A methionine on a short strand, flanked by a loop and a helix that both carry acidic residues, marked the binding site on this dinitrogenase iron-molybdenum cofactor biosynthesis domain-containing protein from Clostridia. The binder was a nanobody, numbered here sequentially along its chain. All structures and binding effects were predictions and may be mistaken.

Target: MKIAVATDGKTLTSRVAGEFTQCTHLLIVDMETMAFEAFEHDRVRDEEGLALAQLVVRHDCEALITGRIEGEPFELLAAEQITRYYGAGYTAAEALDLMEKLQLEIICDYEGSPDHLHGLSCEGACEGVEH

Starting nanobody: EVQLVESGGGLVQAGGSLRLSCAASGRTFDDYYLGWFRQAPGKERTFVARINWNSGSTYYADSVKGRFTISRDNAKNTVYLQMNSLKPEDTAIYYCAALDLSGDSGVYFYWGQGTQVTVSS

The two are predicted to dock like this:
């Protein structure tokens, strides 16, 4: 099982990035061994984060842990059924542990989405969204 | 430097129980996972269980869920693997391992020399 983490550094003690498009690295983590690959994010060439989201898809990740994510990256990951977890405020390792315990919030939508009912169209994919 | 020393291996009948210990030394383990891997004859080493030393959070391979329990004793710098309902398939060399969460890209694991577990039918 592979999980992607958008981070502000290249190690498992790095912080989860507060904004997906502003992360410096993407970690692709094997949850059994905790082996990982770190990919640098070219924020100048990938201002919208779409290339980074495509990297997540290409690695067959089951989920992404990040801070705020919007626009095309969000839409691509949602369409590929890659769950987005909100992990800002934690290190990558902490966020991965919390995700395994089902203690991270799922990112079901974002402000300004063309379909602000996006989470509802996932038919309960966004557990814990109550308001 | 990190040193890991396993103990508690041996021969046990199917359905029996065994407790492995891993004495860890050489530093504080605040930013580490500690865990267990196993290698059956002629097969690749596979993950068994891990524990976050700081938080105590655990993770298990599907093949051992409900039968094995990983735990730690911070005062003794020791990690345990309680193995219940043992099966012949559990026969392997069991390795204690430590992962430095602050390591650079790629994963650094420190490994013990292993302890043999043999489950007879």
């Amino acid at each position: 099982m592979k999980i992607a983490v958008a981070t502000d550094g290249k190690t498992l003690t790095s912080r989860v990035a507060g904004e997906f498009t502003q992360c410096t690295h993407l970690l692709i983590v094997d949850m059994e061994t905790m082996a990982f690959e770190a990919f640098e994010h070219d924020r100048v060439r990938d201002e919208e984060g779409l290339a980074l989201a495509q990297l997540v898809v290409r690695h067959d990740c089951e989920a992404l842990i990040t801070g705020r994510i919007e626009g095309e990256p969000f839409e691509l990951l949602a369409a590929e059924q890659i769950t987005r977890y909100y992990g800002a405020g934690y290190t990558a390792a902490e966020a991965l542990d919390l995700m395994e315990k089902l203690q991270l919030e799922i990112i079901c939508d974002y402000e300004g989405s063309p379909d602000h009912l996006h989470g509802l169209s996932c038919e309960g994919a966004c557990e814990g969204v109550e308001h | 430097e990190v040193q890991l020393v396993e103990s508690g291996g041996g021969l046990v009948q199917a359905g029996g129980s065994l407790r492995l210990s891993c004495a860890a030394s050489g530093r504080t383990f605040d930013d580490y996972y500690l865990g267990w891997f196993r290698q059956a004859p002629g097969k690749e080493r596979t993950f068994v269980a891990r524990i976050n030393w700081n938080s105590g959070s655990t993770y298990y391979a599907d093949s051992v869920k409900g039968r094995f329990t990983i735990s730690r004793d911070n005062a003794k710098n020791t990690v345990y693997l309680q193995m219940n309902s043992l099966k012949p398939e559990d026969t392997a060399i069991y390795y204690c391992a430590a992962l430095d969460l602050s390591g650079d890209s790629g994963v650094y694991f420190y490994w013990g020399q292993g302890t043999q577990v043999t489950v007879s039918s």

That methionine, the target's M34, began in contact with the binder's Y33, R50 and L99. Each round edited the parent, meaning the best design up to that point.

## Round 1: CDR1 and CDR2

Y33W+Y59Q was strongly disfavored by the calculation, and no reliable pose emerged. In the parent, Y33 lay against the target's M34 and hydrogen-bonded to its D97, while Y59 covered the target's M31, E32 and E100. Added bulk at 33 or the lost ring at 59 could have been responsible.

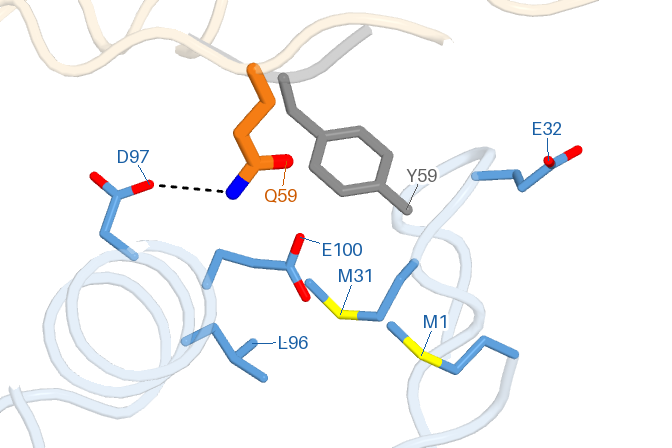
The Y59Q edit near target M31, E32, D97 and E100, with the old side chain gray, the new one orange and target residues blue. Dashes in these pictures mark polar contacts in a single prediction; some don't hold up in repeat predictions, and the text doesn't count them.

## Round 2: CDR3 positions 105 and 106

The calculation also weighed heavily against S105R+G106M, which could not be placed with confidence. Both original residues only grazed the target's F36. Long side chains may not have fitted beside that strand, though their effects were not separated.

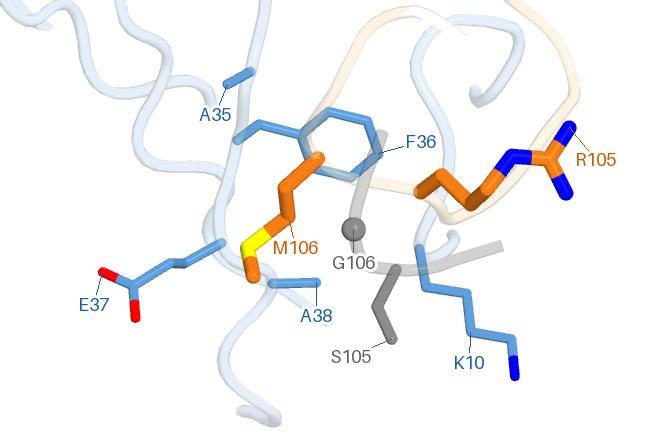
S105R+G106M laid onto the parent's pose, near target K10, A35, F36 and E37.

## Round 3: CDR2 position 54

N54G was favored and became the parent. Neither residue had lasting contact with the target, so any benefit was probably indirect, perhaps through a more flexible CDR2 turn. The binder's F47 and R50 gained packing on target T33, and its D104 reached target K10. Meanwhile, binder Y33 let go of target D97, and binder D31 left target T13.

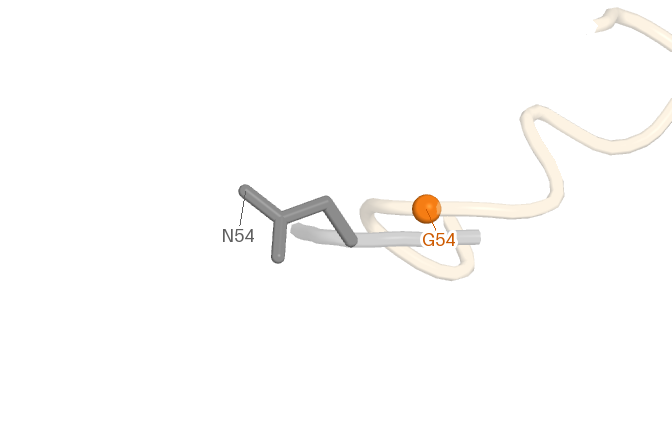
The N54G edit, with no target residue near enough to draw.

## Round 4: CDR3 position 103

G103F was disfavored. The binder's glycine had brushed the target's T11 and F36, and phenylalanine added only a glancing touch on K10. The ring found no real packing, and the contacts gave no clear cause for the decline.

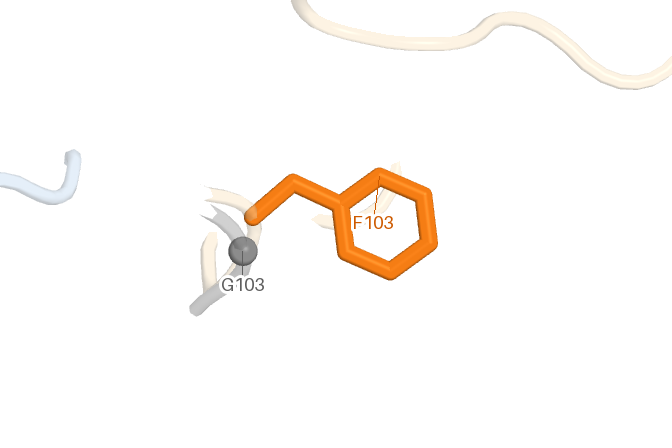
The G103F edit, with no target residue near enough to draw.

## Round 5: CDR2 position 59

With Y59E, the calculation strongly favored the parent. Tyrosine had rested on the target's E32 and E100. Glutamate kept only E100, bringing like charges together, and repulsion was a likely cost. The binder's R50 also lost its hydrogen bond to the target's E32 backbone, and packing on target T33 fell away, although binder Y33 returned to target D97.

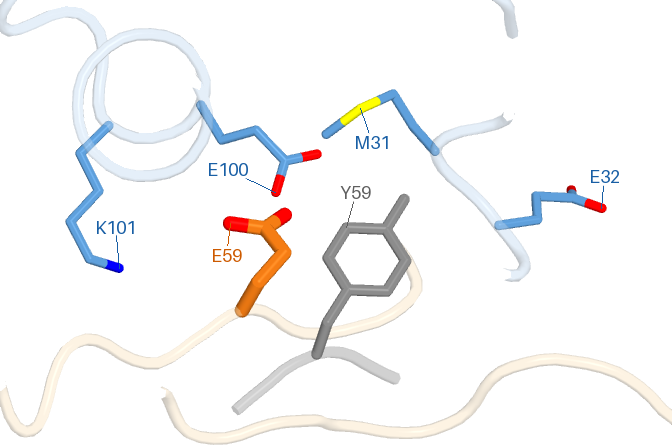
The Y59E edit beside target M31, E32, E100 and K101.

## Round 6: CDR2 position 50

R50K preserved the charge yet was heavily disfavored. Arginine had hydrogen-bonded to the backbone of target M31 and E32 and lain against T33 and M34. Lysine retained only the M31 and M34 contacts, suggesting that the broad guanidinium group was needed to span this loop. Farther away, binder L101 lost its backbone bonds to target L12 and T13.

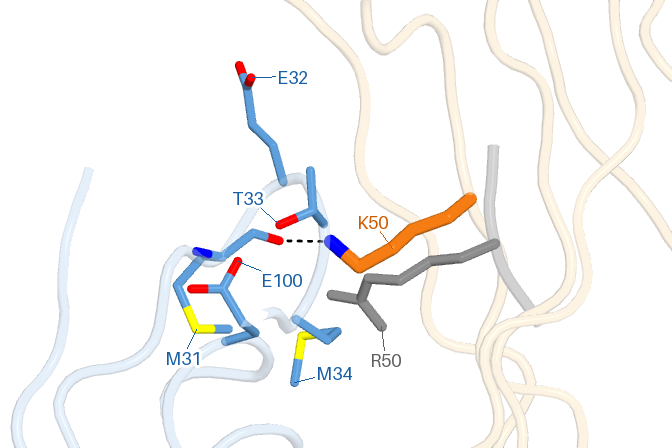
The R50K edit beside target M31, E32, T33 and M34.

## Round 7: CDR3 positions 103 and 107

The calculation favored G103S+V107E, and both edits were carried forward. Serine skimmed the target's T11 and F36 as glycine had, while position 107 had no persistent target contact before or after. The contacts did not explain the gain, and neither edit could be credited alone.

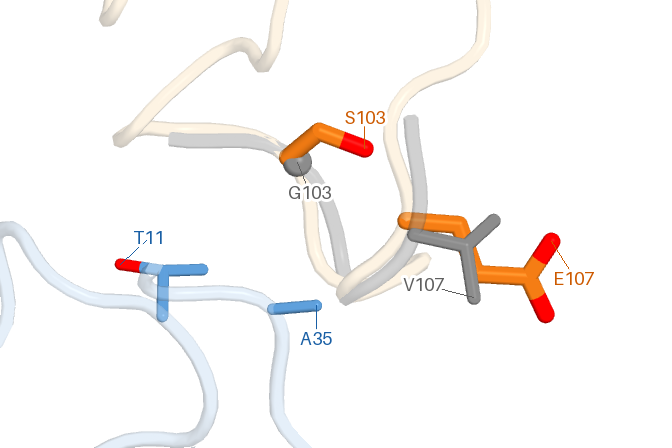
The G103S+V107E edits near target T11 and A35.

## Round 8: CDR2 position 57

S57G came out disfavored. It removed the hydroxyl that hydrogen-bonded to D97 on the target's helix, and nearby binder Y59 slipped off target E100. The serine appeared to help hold CDR2 against that helix.

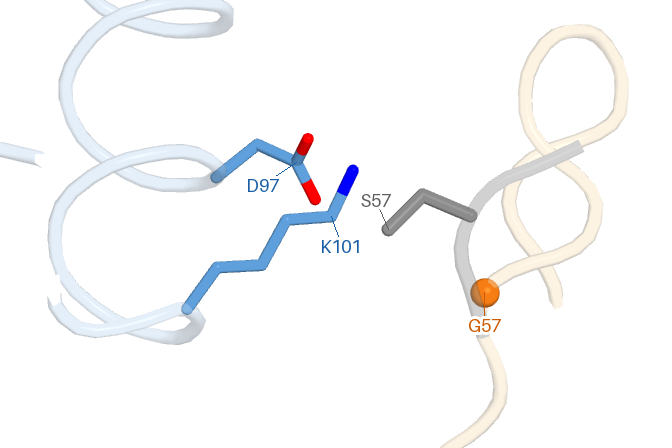
The S57G edit opposite target D97 and K101.

## Round 9: CDR3 position 104

D104E left the calculation essentially indifferent, so aspartate stayed. It had formed a salt bridge with the target's K10. The longer glutamate lay against K10 and T11 without that bridge, and the extra packing may have offset the loss.

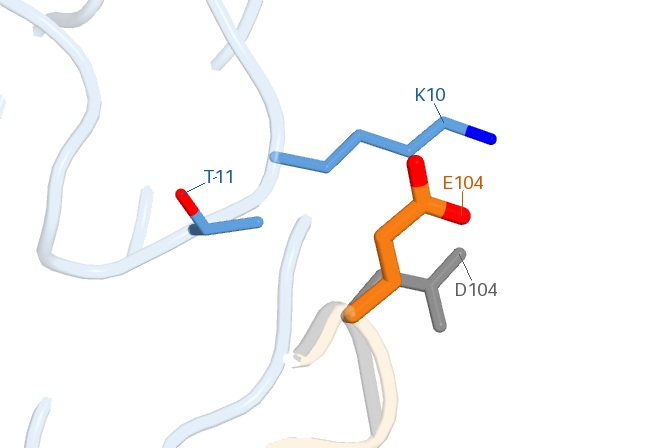
The D104E edit next to target K10 and T11.

## Round 10: CDR2 and CDR3

Y59L+L101R was sharply disfavored and yielded no dependable pose. It removed the binder's ring from target E32 and E100. It also put a charge where the binder's leucine had packed on target L12 while pairing its backbone with L12 and T13. Either change could have disrupted the interface.

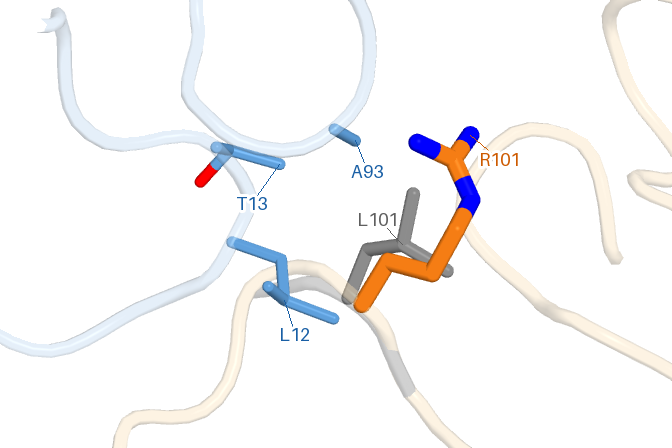
The L101R edit laid onto the parent's pose, near target L12, T13 and A93.

## Round 11: CDR3 position 106

For G106L, the calculation was strongly unfavorable. In this parent, glycine made a backbone-to-backbone hydrogen bond with the target's F36. Leucine exchanged it for packing on F36 and E37, and the binder lost its S57 bond to target D97 and packing on target T33, though its Y33 and N52 picked up D97. A large side chain probably kept the backbones apart, which would also fit round 2.

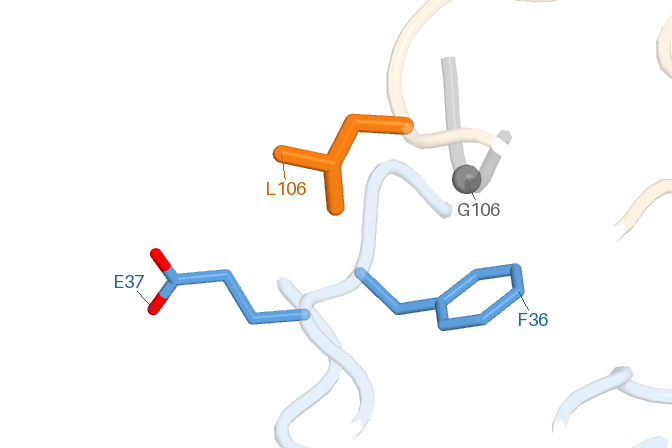
The G106L edit against target F36 and E37.

## Round 12: CDR2 position 59

Y59F was neither favored nor disfavored, and tyrosine was retained. Phenylalanine covered the same target residues, E32 and E100, while binder L101 gained contact with target A93. Together with the earlier variants at 59, this suggested that the ring mattered and the hydroxyl was dispensable.

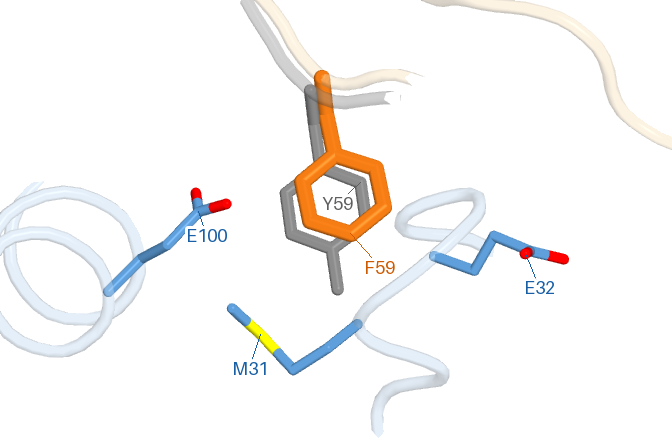
The Y59F edit beside target M31, E32 and E100.

## Round 13: CDR3 position 103

S103W was disfavored by a wide margin. Like serine, tryptophan made only marginal contact with the target's T11 and F36, so the contacts offered no explanation. With both aromatics faring poorly here, bulk may have disturbed the shape of CDR3.

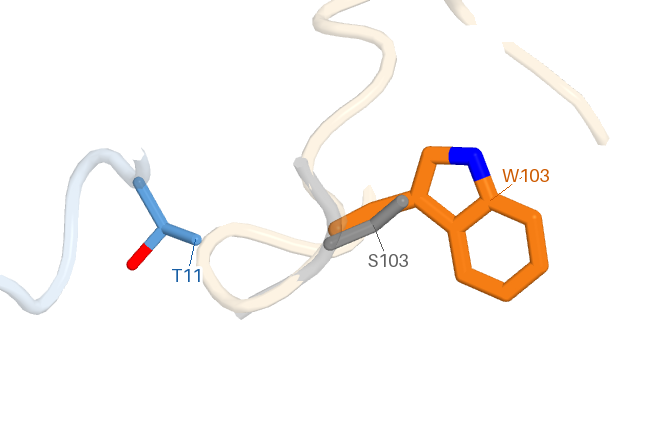
The S103W edit near target T11.

## Round 14: CDR3 position 101

The calculation disfavored L101D. Aspartate preserved the backbone bonds to target L12 and T13 and packed on both residues. The likely penalty was placing a carboxylate, which prefers water, against the hydrophobic L12.

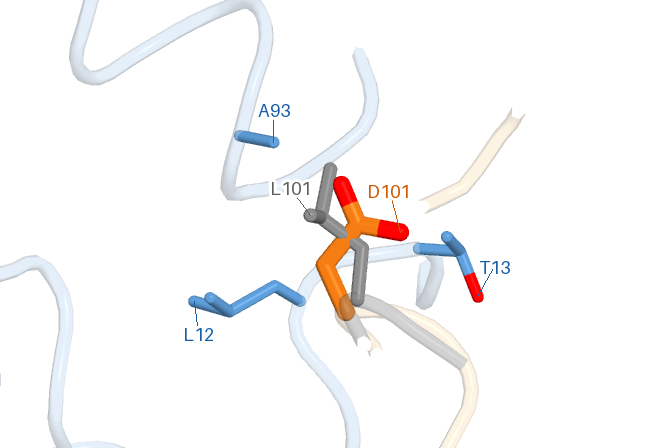
The L101D edit near target L12, T13 and A93.

## Round 15: CDR3 position 101

L101M was favored by the calculation and adopted. Methionine kept leucine's backbone bonds to target L12 and T13 and its packing on L12, and binder D31 regained target T13. A flexible, unbranched nonpolar chain may have fitted more comfortably, although its own contacts were unchanged.

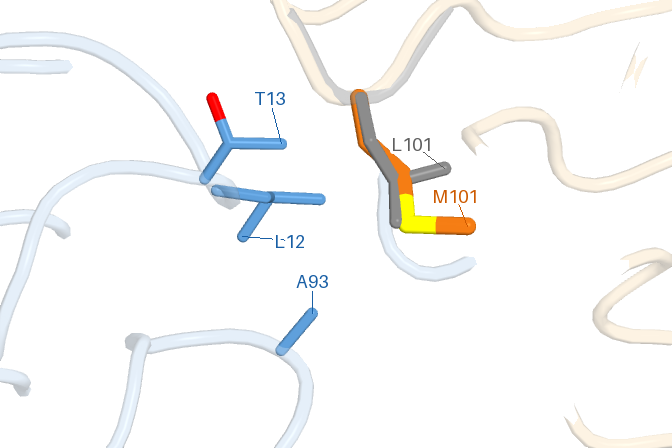
The L101M edit near target L12, T13 and A93.

## Round 16: CDR3 positions 99 and 102

L99E+S102N proved strongly disfavored, with no trustworthy pose. The binder's L99 had rested on target A35, and its S102 lightly touched target T11 and T13. Burying a charge against alanine was a plausible cause, but the asparagine could also have contributed.

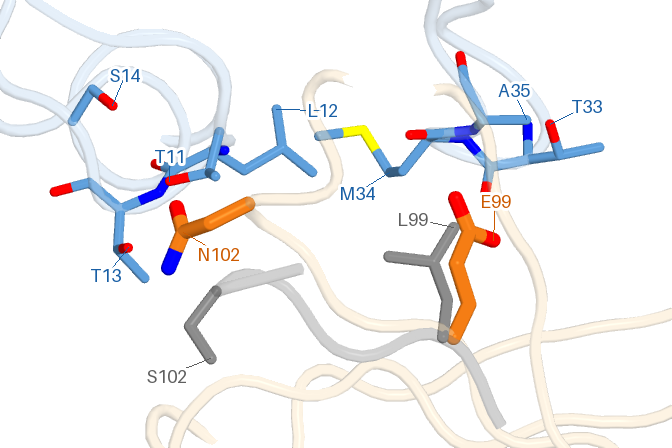
L99E+S102N laid onto the parent's pose, near target T11, T13, M34 and A35.

## What the predictions favored

The best design came from round 15 and carried N54G+L101M+G103S+V107E. The calculation favored it greatly over the start and modelled its interface with confidence.

Final nanobody: EVQLVESGGGLVQAGGSLRLSCAASGRTFDDYYLGWFRQAPGKERTFVARINWGSGSTYYADSVKGRFTISRDNAKNTVYLQMNSLKPEDTAIYYCAALDMSSDSGEYFYWGQGTQVTVSS

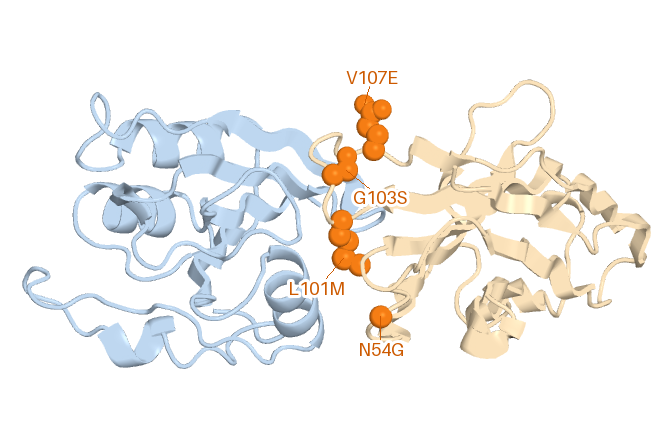
The final complex, with the target pale blue, the binder pale orange and side chains that differ from the start as orange spheres.

The predictions favored a binder that gripped the target's backbone. That meant arginine at binder position 50 for the target's M31–E32 loop, glycine at 106 for its F36, and a nonpolar residue at 101, preferably methionine, for its L12 and T13. The target's helix suited serine at 57, bonding to D97 and K101, and tyrosine or phenylalanine at 59, lying across E32 and E100. Either acidic residue served at 104, opposite target K10.

In the final model, binder F37, F47 and Y108 surrounded target T33, binder Y33 covered M34, and binder L99 met A35, though none was edited alone. Away from the main contacts, the predictions favored glycine at 54 and the pairing of serine at 103 with glutamate at 107. They argued against bulk at 103 or 106, acids at 59 or 101, glycine at 57 and lysine at 50.